# Mutating a minibinder against sarcosine oxidase subunit gamma

The target, sarcosine oxidase subunit gamma from Sphingosinicellaceae: MIDAALSAITGQTLFRLALWNDAGRARIGDGLGAALPGPCRSIMAGTERLLWLEDRHWLVACANADAAAVLNRVQGLVGDDGTVTEVGAALVGRCITGTGWRELLMIGGVFDAENPGFGPGSVARTIMHHSPLLIDVVAETRVHAYVPASYAGEFFAFWDAELARAHG

The starting binder, 67 residues long: MKAREKLILLVEKTKDYPDLQEQVKLLLSLSKKGSEEAGKEAFEALYENTSPDNPEAKQVVKDVMDA

Co-folded model of the target and the binder:
């Protein structure tokens, strides 16, 4: 029994923010209304969500209606210190809801998601079922999962099948 | 050397790359103990997710992975 459901993440645009060095990091955080998150963390900055990917790299998630304004603002804040690139066509996201999200992540027998330090604001980049997987724990019972577009059909079909089997 | 033992070693070997070290610690904590597959997948993720823009850090991961 897994008390979890998958649903589409709709109306969302994703940008990749990359900095060549640490110059401008504080300016960008101030301009976004929150410090850029540190390693393995995510945070809300107003209505945008920021996910740490690796050293000097973040995802910025926003509503489609805000995408042009967010792009212009982040490009202006970054200046010559890095790049901002829309990446939504390269990643497919799903929302996991329910108290069973940790159980879903553990289905393959390789991931130990019961670690209490892995909770809201945690970001993990791993491999599961032969696919790269980006996990963003948004809230106590809400997780966003992202998979490269070329893997997404098979990967999310795997999770759909496991949930159907667990629900009967 | 088993993959989980290599991940523990990688925590030490990444001390000069603190952001990567935090990622190694997280994936070690999320890798199921006793599963060689879990350890190998965590290593593969760390290697693939360390950007070529950070070649020294990426090489540290590779060196420990191959040890």
């Amino acid at each position: 029994m897994i008390d979890a459901a998958l649903s589409a993440i709709t109306g969302q645009t994703l940008f990749r923010l990359a900095l060549w060095n640490d110059a401008g990091r504080a300016r960008i955080g101030d301009g976004l209304g929150a410090a850029l998150p540190g390693p393995c963390r995510s945070i809300m900055a107003g209505t945008e969500r920021l996910l740490w990917l690796e050293d000097r790299h973040w995802l910025v998630a926003c509503a489609n209606a805000d995408a042009a304004a967010v792009l212009n603002r982040v490009q202006g804040l970054v200046g010559d210190d890095g790049t901002v690139t829309e990446v939504g066509a390269a990643l497919v996201g799903r929302c996991i809801t329910g108290t069973g999200w940790r159980e879903l992540l553990m289905i393959g027998g390789v991931f130990d998601a019961e670690n209490p330090g892995f909770g809201p604001g945690s970001v993990a980049r791993t491999i599961m079922h032969h696919s790269p997987l980006l996990i963003d724990v948004v809230a106590e019972t809400r997780v966003h999962a992202y998979v490269p577009a070329s893997y997404a059909g098979e990967f999310f079909a795997f999770w759909d099948a496991e949930l159907a089997r667990a629900h009967g | 050397m088993k993959a989980r033992e290599k991940l523990i070693l990688l925590v030490e070997k990444t001390k000069d790359y603190p952001d990567l070290q935090e990622q190694v610690k997280l994936l070690l904590s999320l890798s199921k103990k006793g599963s060689e597959e879990a350890g190998k997948e965590a290593f593969e993720a760390l290697y693939e997710n360390t950007s070529p823009d950070n070649p020294e850090a990426k090489q540290v991961v590779k060196d420990v992975m191959d040890a």

Binder helix 2 lies across target P39, C40, W52, F111, F118 and A124, while helix 3 covers target V110 and the strand from R125 to I127. The binder loop after helix 3 approaches a polar edge, target E54 to H57. Every structure and outcome here is computed, with no affinity measurement behind it.

All mutations are in the binder. Each design is made from, and compared with, the best so far, called the parent.

## Helix 2 and the surface around target W52 and F118

Design 1. Binder D19 touches target P39, W52 and the like-charged D55, and binder N49 hydrogen-bonds to the side chain and backbone of target R125. Which way does affinity move with D to I at position 19 and N to E at position 49?

Prediction: Sharply downward. No reliable binding pose emerges. Losing the amide at 49 may outweigh any relief of charge repulsion at 19, though either mutation could be responsible.

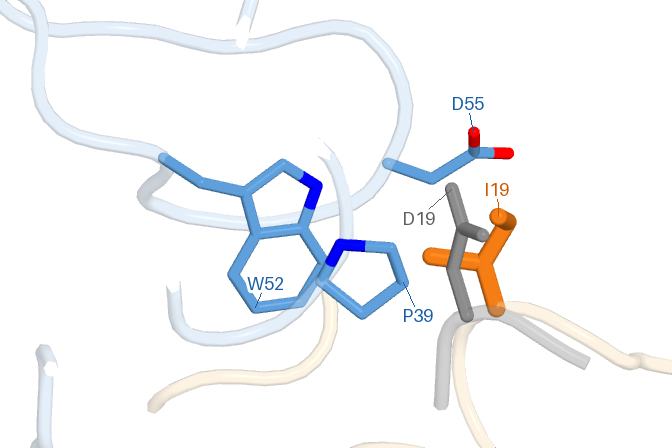
D to I at position 19 near target P39, W52 and D55, with the old side chain gray, the new one orange and target residues blue. In every panel, a dashed line is a polar contact in that particular model; the text follows the consensus of the predictions, so the two can differ.

Design 2. Binder Q23 rests on target C40 and W52, while binder D53 grazes target H57. Would Q to L at position 23 and D to E at position 53 hurt binding?

Prediction: Yes, they are expected to hurt badly, leaving the binder's placement uncertain. Glutamine's polar tip may matter even beside nonpolar residues, but its role is not isolated.

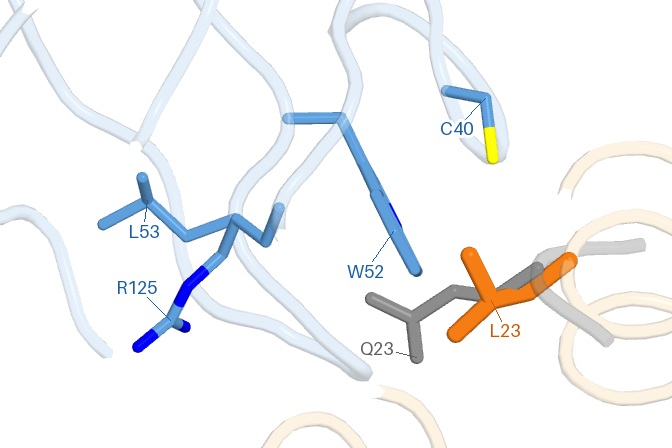
Q to L at position 23, with target C40, W52, L53 and R125.

Design 3. Binder L30 sits against target F111 and F118 and shares a backbone hydrogen bond with target D112. Binder N54 scarcely reaches target D55. How would you characterise the outcome of L to R at position 30 and N to D at position 54?

Prediction: Severely impaired binding, with no dependable model of the complex. A plausible cause is the cost of burying arginine's charge in a hydrophobic patch.

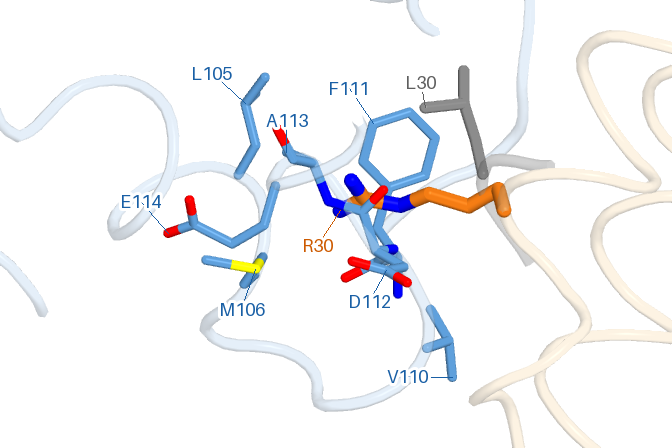
L to R at position 30, overlaid on the parent's pose near target V110, F111 and D112.

Design 4. Binder D19 lies close to target D55, and binder L30 meets the two target phenylalanines. If built, would a design with D to S at position 19 and L to I at position 30 beat the parent?

Prediction: Probably not; they would be about even. Binder S19 hydrogen-bonds to target D55 and binder I30 keeps leucine's contacts, but the backbone of binder S51 loses its bond to target E54. Isoleucine seems a tolerable stand-in of equal size. Neither mutation is kept.

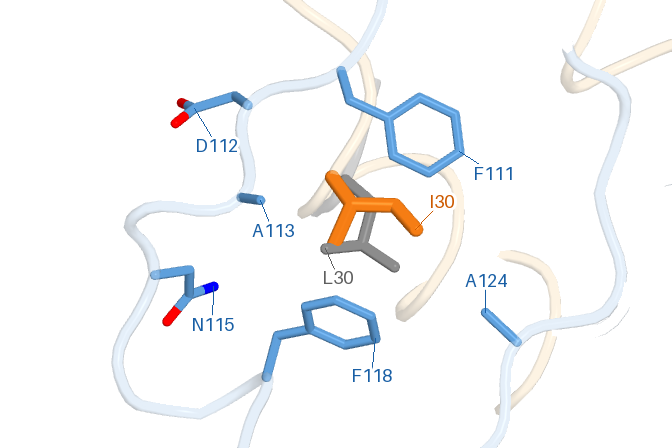
L to I at position 30, with target F111, D112 and F118.

Design 5. Binder L26 touches target C40 and A124, while binder E48 has no steady partner. Where does affinity go with L to Q at position 26 and E to M at position 48?

Prediction: Upward. Binder Q26 keeps both contacts and adds a hydrogen bond to the backbone of target V123, while binder M48 reaches target I127 and P132. Binder S51 gains a bond to target E54 and binder D53 settles against target H57, although binder S29 loses a bond to target N115. The new polar anchor and the added hydrophobic contact may both help. This design becomes the parent.

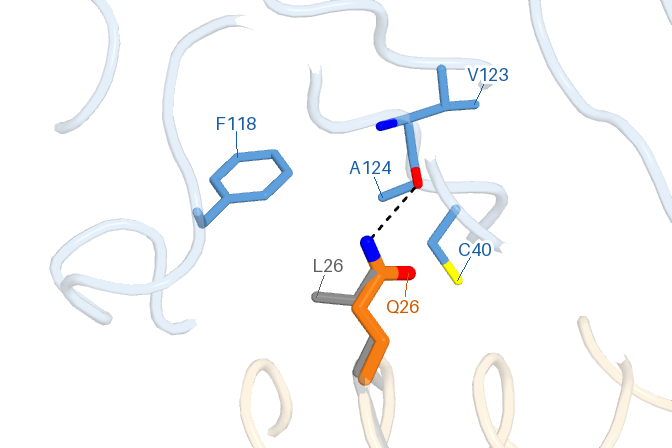
L to Q at position 26, with target C40, F118, V123 and A124.

Design 6. Binder Q26 now bonds to target V123, and binder S51 holds target E54 through both backbone and side chain. Would Q to V at position 26 and S to R at position 51 weaken binding?

Prediction: Yes, greatly. The binder no longer docks convincingly. Valine cannot supply glutamine's hydrogen bond, and arginine may be too bulky for serine's place despite the nearby acids.

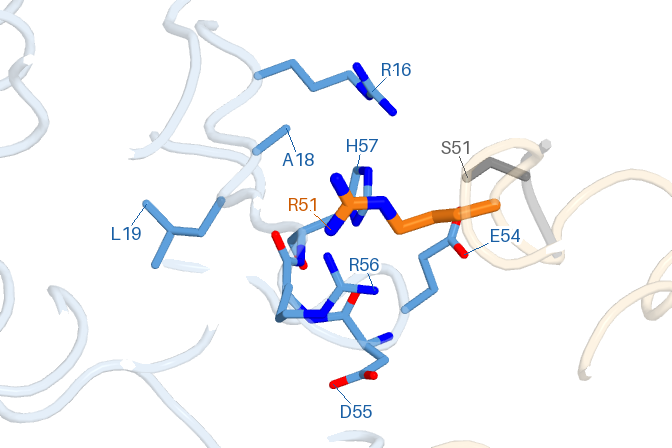
S to R at position 51, overlaid on the parent's pose near target R16, E54, D55 and H57.

## Helix 3 and the contacts on either side

Design 7. Binder E37 leans on target V110, and binder E41 on target I127. How would you describe binding after E to I at position 37 and E to K at position 41?

Prediction: Essentially unchanged. Each new side chain keeps the old partner. Since position 41 tolerates a charge reversal, its contact probably relies on the carbon stem that glutamate and lysine share. The parent stays.

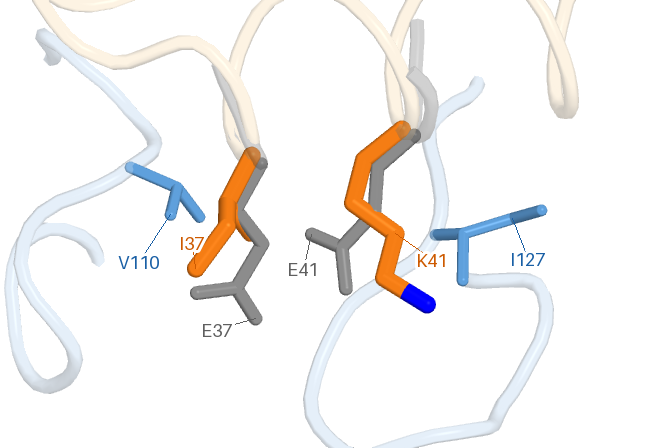
E to I at position 37 and E to K at position 41, with target V110 and I127.

Design 8. Binder A38 sits against target V110, and binder E41 against target I127. Would a design built with A to D at position 38 and E to D at position 41 outdo the parent?

Prediction: Probably not; it would fall far short. Binder D38 bonds to the backbone of target V110, and binder D41 still touches target I127. However, binder K32 loses its backbone bond to target V110, and binder E37 and E44 lose their packing. Short, charged side chains probably suit this nonpolar surface poorly.

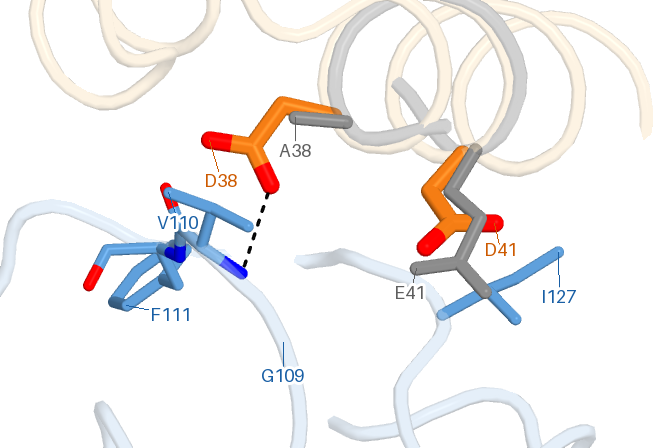
A to D at position 38 and E to D at position 41, with target G109, V110, F111 and I127.

Design 9. Binder Q23 contacts target C40 and W52, and binder S51 bonds to target E54. In which direction does affinity move with Q to V at position 23 and S to N at position 51?

Prediction: Downward. Binder V23 keeps both contacts, but binder N51 only brushes target E54 to H57. Bonds from binder N49 to target R125 and binder D53 to target H57 are lost, as is the contact of binder D19 with target D55. This suggests an unseated loop, though valine may share the blame.

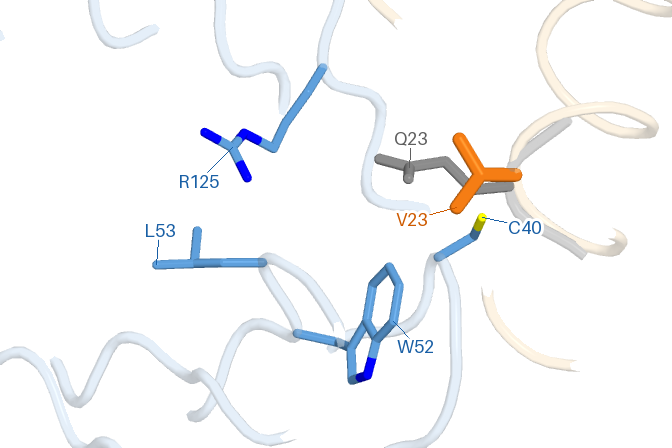
Q to V at position 23, with target C40, W52, L53 and R125.

Design 10. Binder L30 nestles against target F111 and F118, while binder S35 skims target G109 and V110. Would L to M at position 30 and S to L at position 35 harm binding?

Prediction: Yes, severely. No trustworthy pose remains, so contacts cannot explain the loss. Methionine may fit less well than a branched side chain, or leucine at 35 may crowd the target loop.

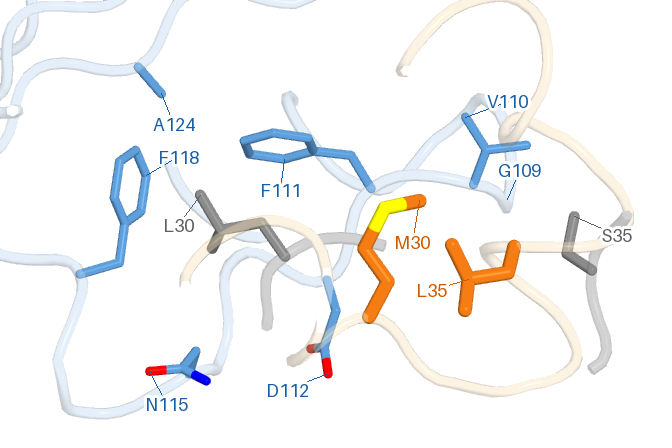
L to M at position 30 and S to L at position 35, overlaid on the parent's pose near target G109, V110, F111 and F118.

Design 11. Binder E41 touches target I127, while binder A57, in helix 4, makes no lasting contact. How would you characterise the outcome of E to L at position 41 and A to Q at position 57?

Prediction: Improved binding. Binder L41 spans target V110 and I127, and binder Q57 hydrogen-bonds to target D55, although a backbone bond between binder N49 and target R125 goes. Leucine plausibly suits the two aliphatic partners, and a neutral amide the acid, but their shares cannot be separated. Both mutations pass into the new parent.

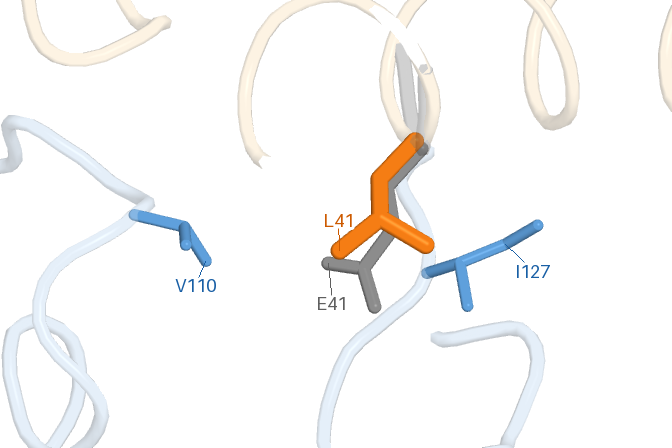
E to L at position 41, with target V110 and I127.

## The polar edge and the rim

Design 12. In this parent, binder N54 hydrogen-bonds to target E54, R56 and the backbone of D55, and binder Q57 bonds to target D55. If made, would a design with N to A at position 54 and Q to D at position 57 beat the parent?

Prediction: Probably not; it would trail by a wide margin. Neither new residue holds a steady contact, and the pose shifts. Binder D19 leaves target W52, and binder S29 and S51 lose bonds to target N115 and E54. Alanine's side chain cannot hydrogen-bond, and aspartate is probably repelled by the target's acids.

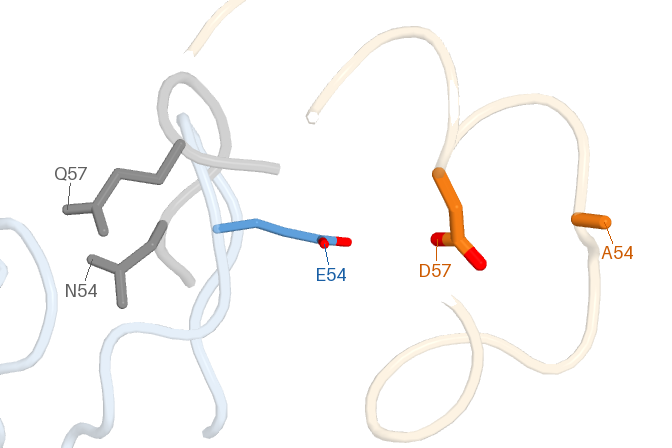
N to A at position 54 and Q to D at position 57 near target E54, with the parent overlaid on the new pose.

Design 13. Binder E22 rests on target P39, and binder M48 on target I127 and P132. Which way does affinity go with E to F at position 22 and M to F at position 48?

Prediction: Nowhere much; it stays put. Binder F22 adds target C40, but binder F48 keeps only target P132, and binder D53 stops packing against target H57. Gains and losses may cancel. The parent is retained.

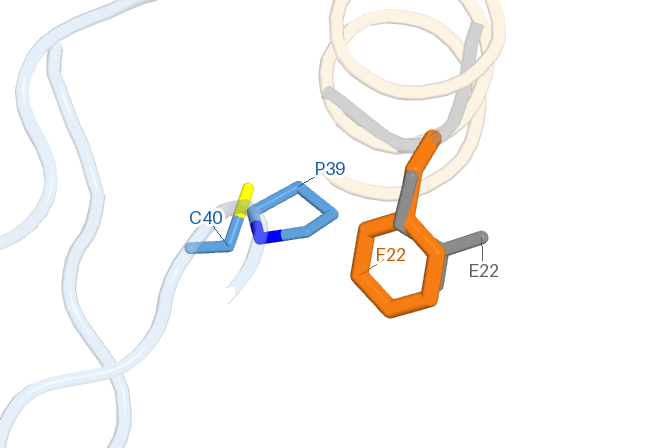
E to F at position 22, with target P39 and C40.

Design 14. Binder E22 touches target P39, while binder K32 lies against target V110 and bonds to it backbone to backbone. Would E to D at position 22 and K to R at position 32 hurt binding?

Prediction: No, there is likely no real effect. The old contacts persist, as might be expected when both charges are conserved. Binder R32 adds a bond to the backbone of target G109, without evident benefit. Neither mutation is carried forward.

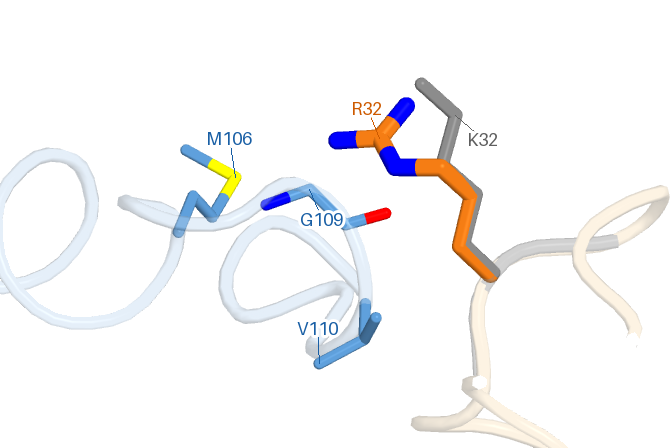
K to R at position 32, with target M106, G109 and V110.

## Around target A124 and R125

Design 15. Binder Q23 lies on target C40 and W52, and binder N49 both touches and hydrogen-bonds to target R125. How would you describe binding after Q to D at position 23 and N to H at position 49?

Prediction: Greatly impaired, with no well-defined pose. Aspartate may bury a charge beside the tryptophan, and histidine's ring may fail to reproduce asparagine's bonding geometry.

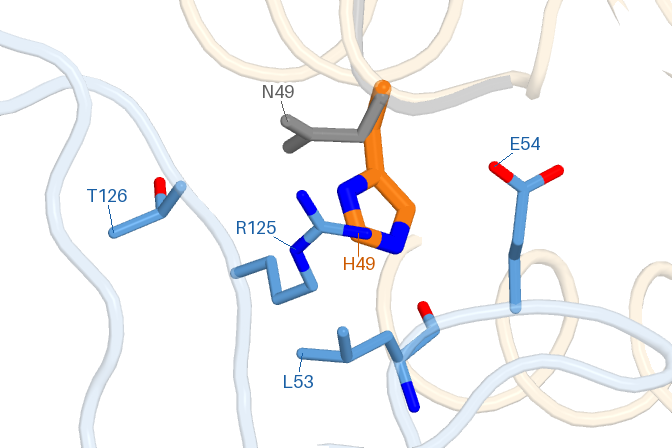
N to H at position 49, overlaid on the parent's pose near target L53, E54, R125 and T126.

Design 16. Binder L30 meets target F111 and F118, and binder A38 meets target V110. Assuming it were built, would a design with L to F at position 30 and A to N at position 38 surpass the parent?

Prediction: Probably not; it would be far weaker. Binder F30 adds contact with target N115, binder N38 bonds to the backbone of target G109, and binder D19 gains a salt bridge to target R25. Yet binder Q26 leaves target A124, and binder S29 and K32 lose their backbone bonds to the target. The larger side chains may wedge these contacts apart.

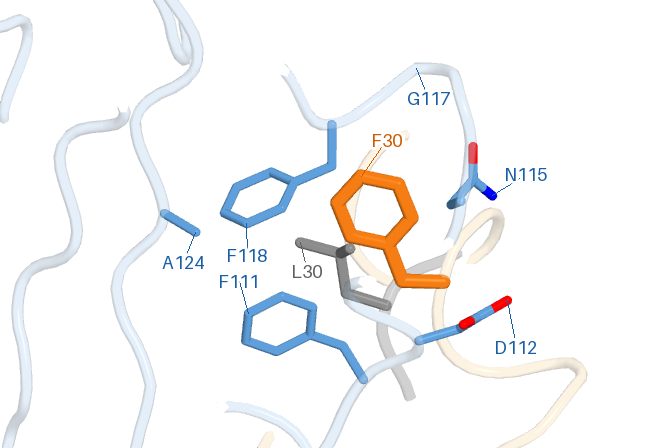
L to F at position 30, with target F111, D112, N115 and F118.

Design 17. Binder Q26 touches target C40 and A124 and bonds to the backbone of target V123, while binder L27 only just reaches target R125 and T126. Where does affinity move with Q to K at position 26 and L to A at position 27?

Prediction: Steeply downward. The complex cannot be modelled with confidence. Lysine may put a charge in a sheltered spot, and trimming binder L27 may remove support within the binder itself.

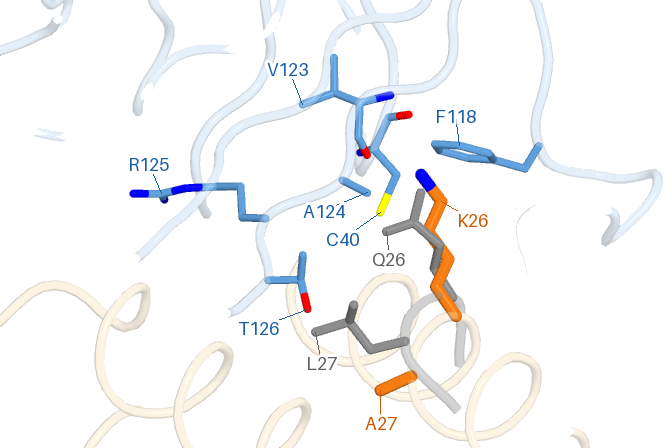
Q to K at position 26 and L to A at position 27, overlaid on the parent's pose near target C40, V123, A124 and R125.

## The interface as a whole

The best binder is design 11, predicted to bind far better than the start. It carries L to Q at position 26, E to L at position 41, E to M at position 48 and A to Q at position 57.

Its sequence: MKAREKLILLVEKTKDYPDLQEQVKQLLSLSKKGSEEAGKLAFEALYMNTSPDNPEQKQVVKDVMDA

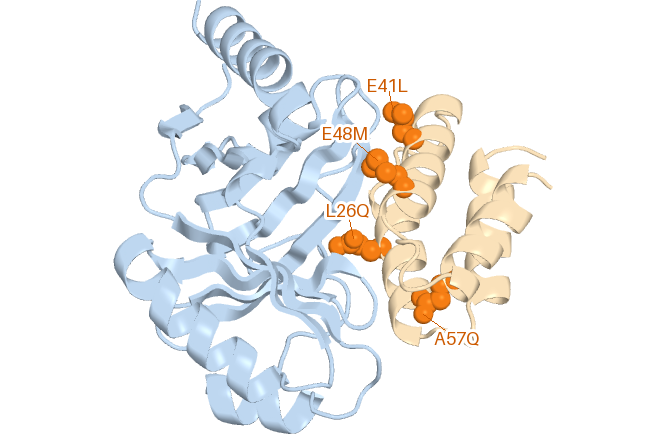
The final complex, with the target pale blue, the binder pale orange and the side chains that differ from the start as orange spheres.

Because the mutations come in pairs, preferences at single positions are inferences. On the target's nonpolar patches, the predictions favor leucine or isoleucine at binder position 30 against target F111 and F118, leucine at 41 across target V110 and I127, and methionine at 48 on target I127 and P132. A small alanine at 38 appears to preserve the neighbouring backbone bond from binder K32.

Among polar contacts, they favor neutral side chains: binder Q23 beside target W52, binder Q26 at the backbone of target V123, binder N49 at target R125, and binder S51, N54 and Q57 along target E54 to R56. Binder positions 22 and 37 seem permissive.

The predictions argue against charge at binder positions 23, 26, 30 and 38, extra bulk at 38 or 51, and new acids facing target E54 and D55. They also disfavor adding a contact at the expense of the backbone bonds already in place.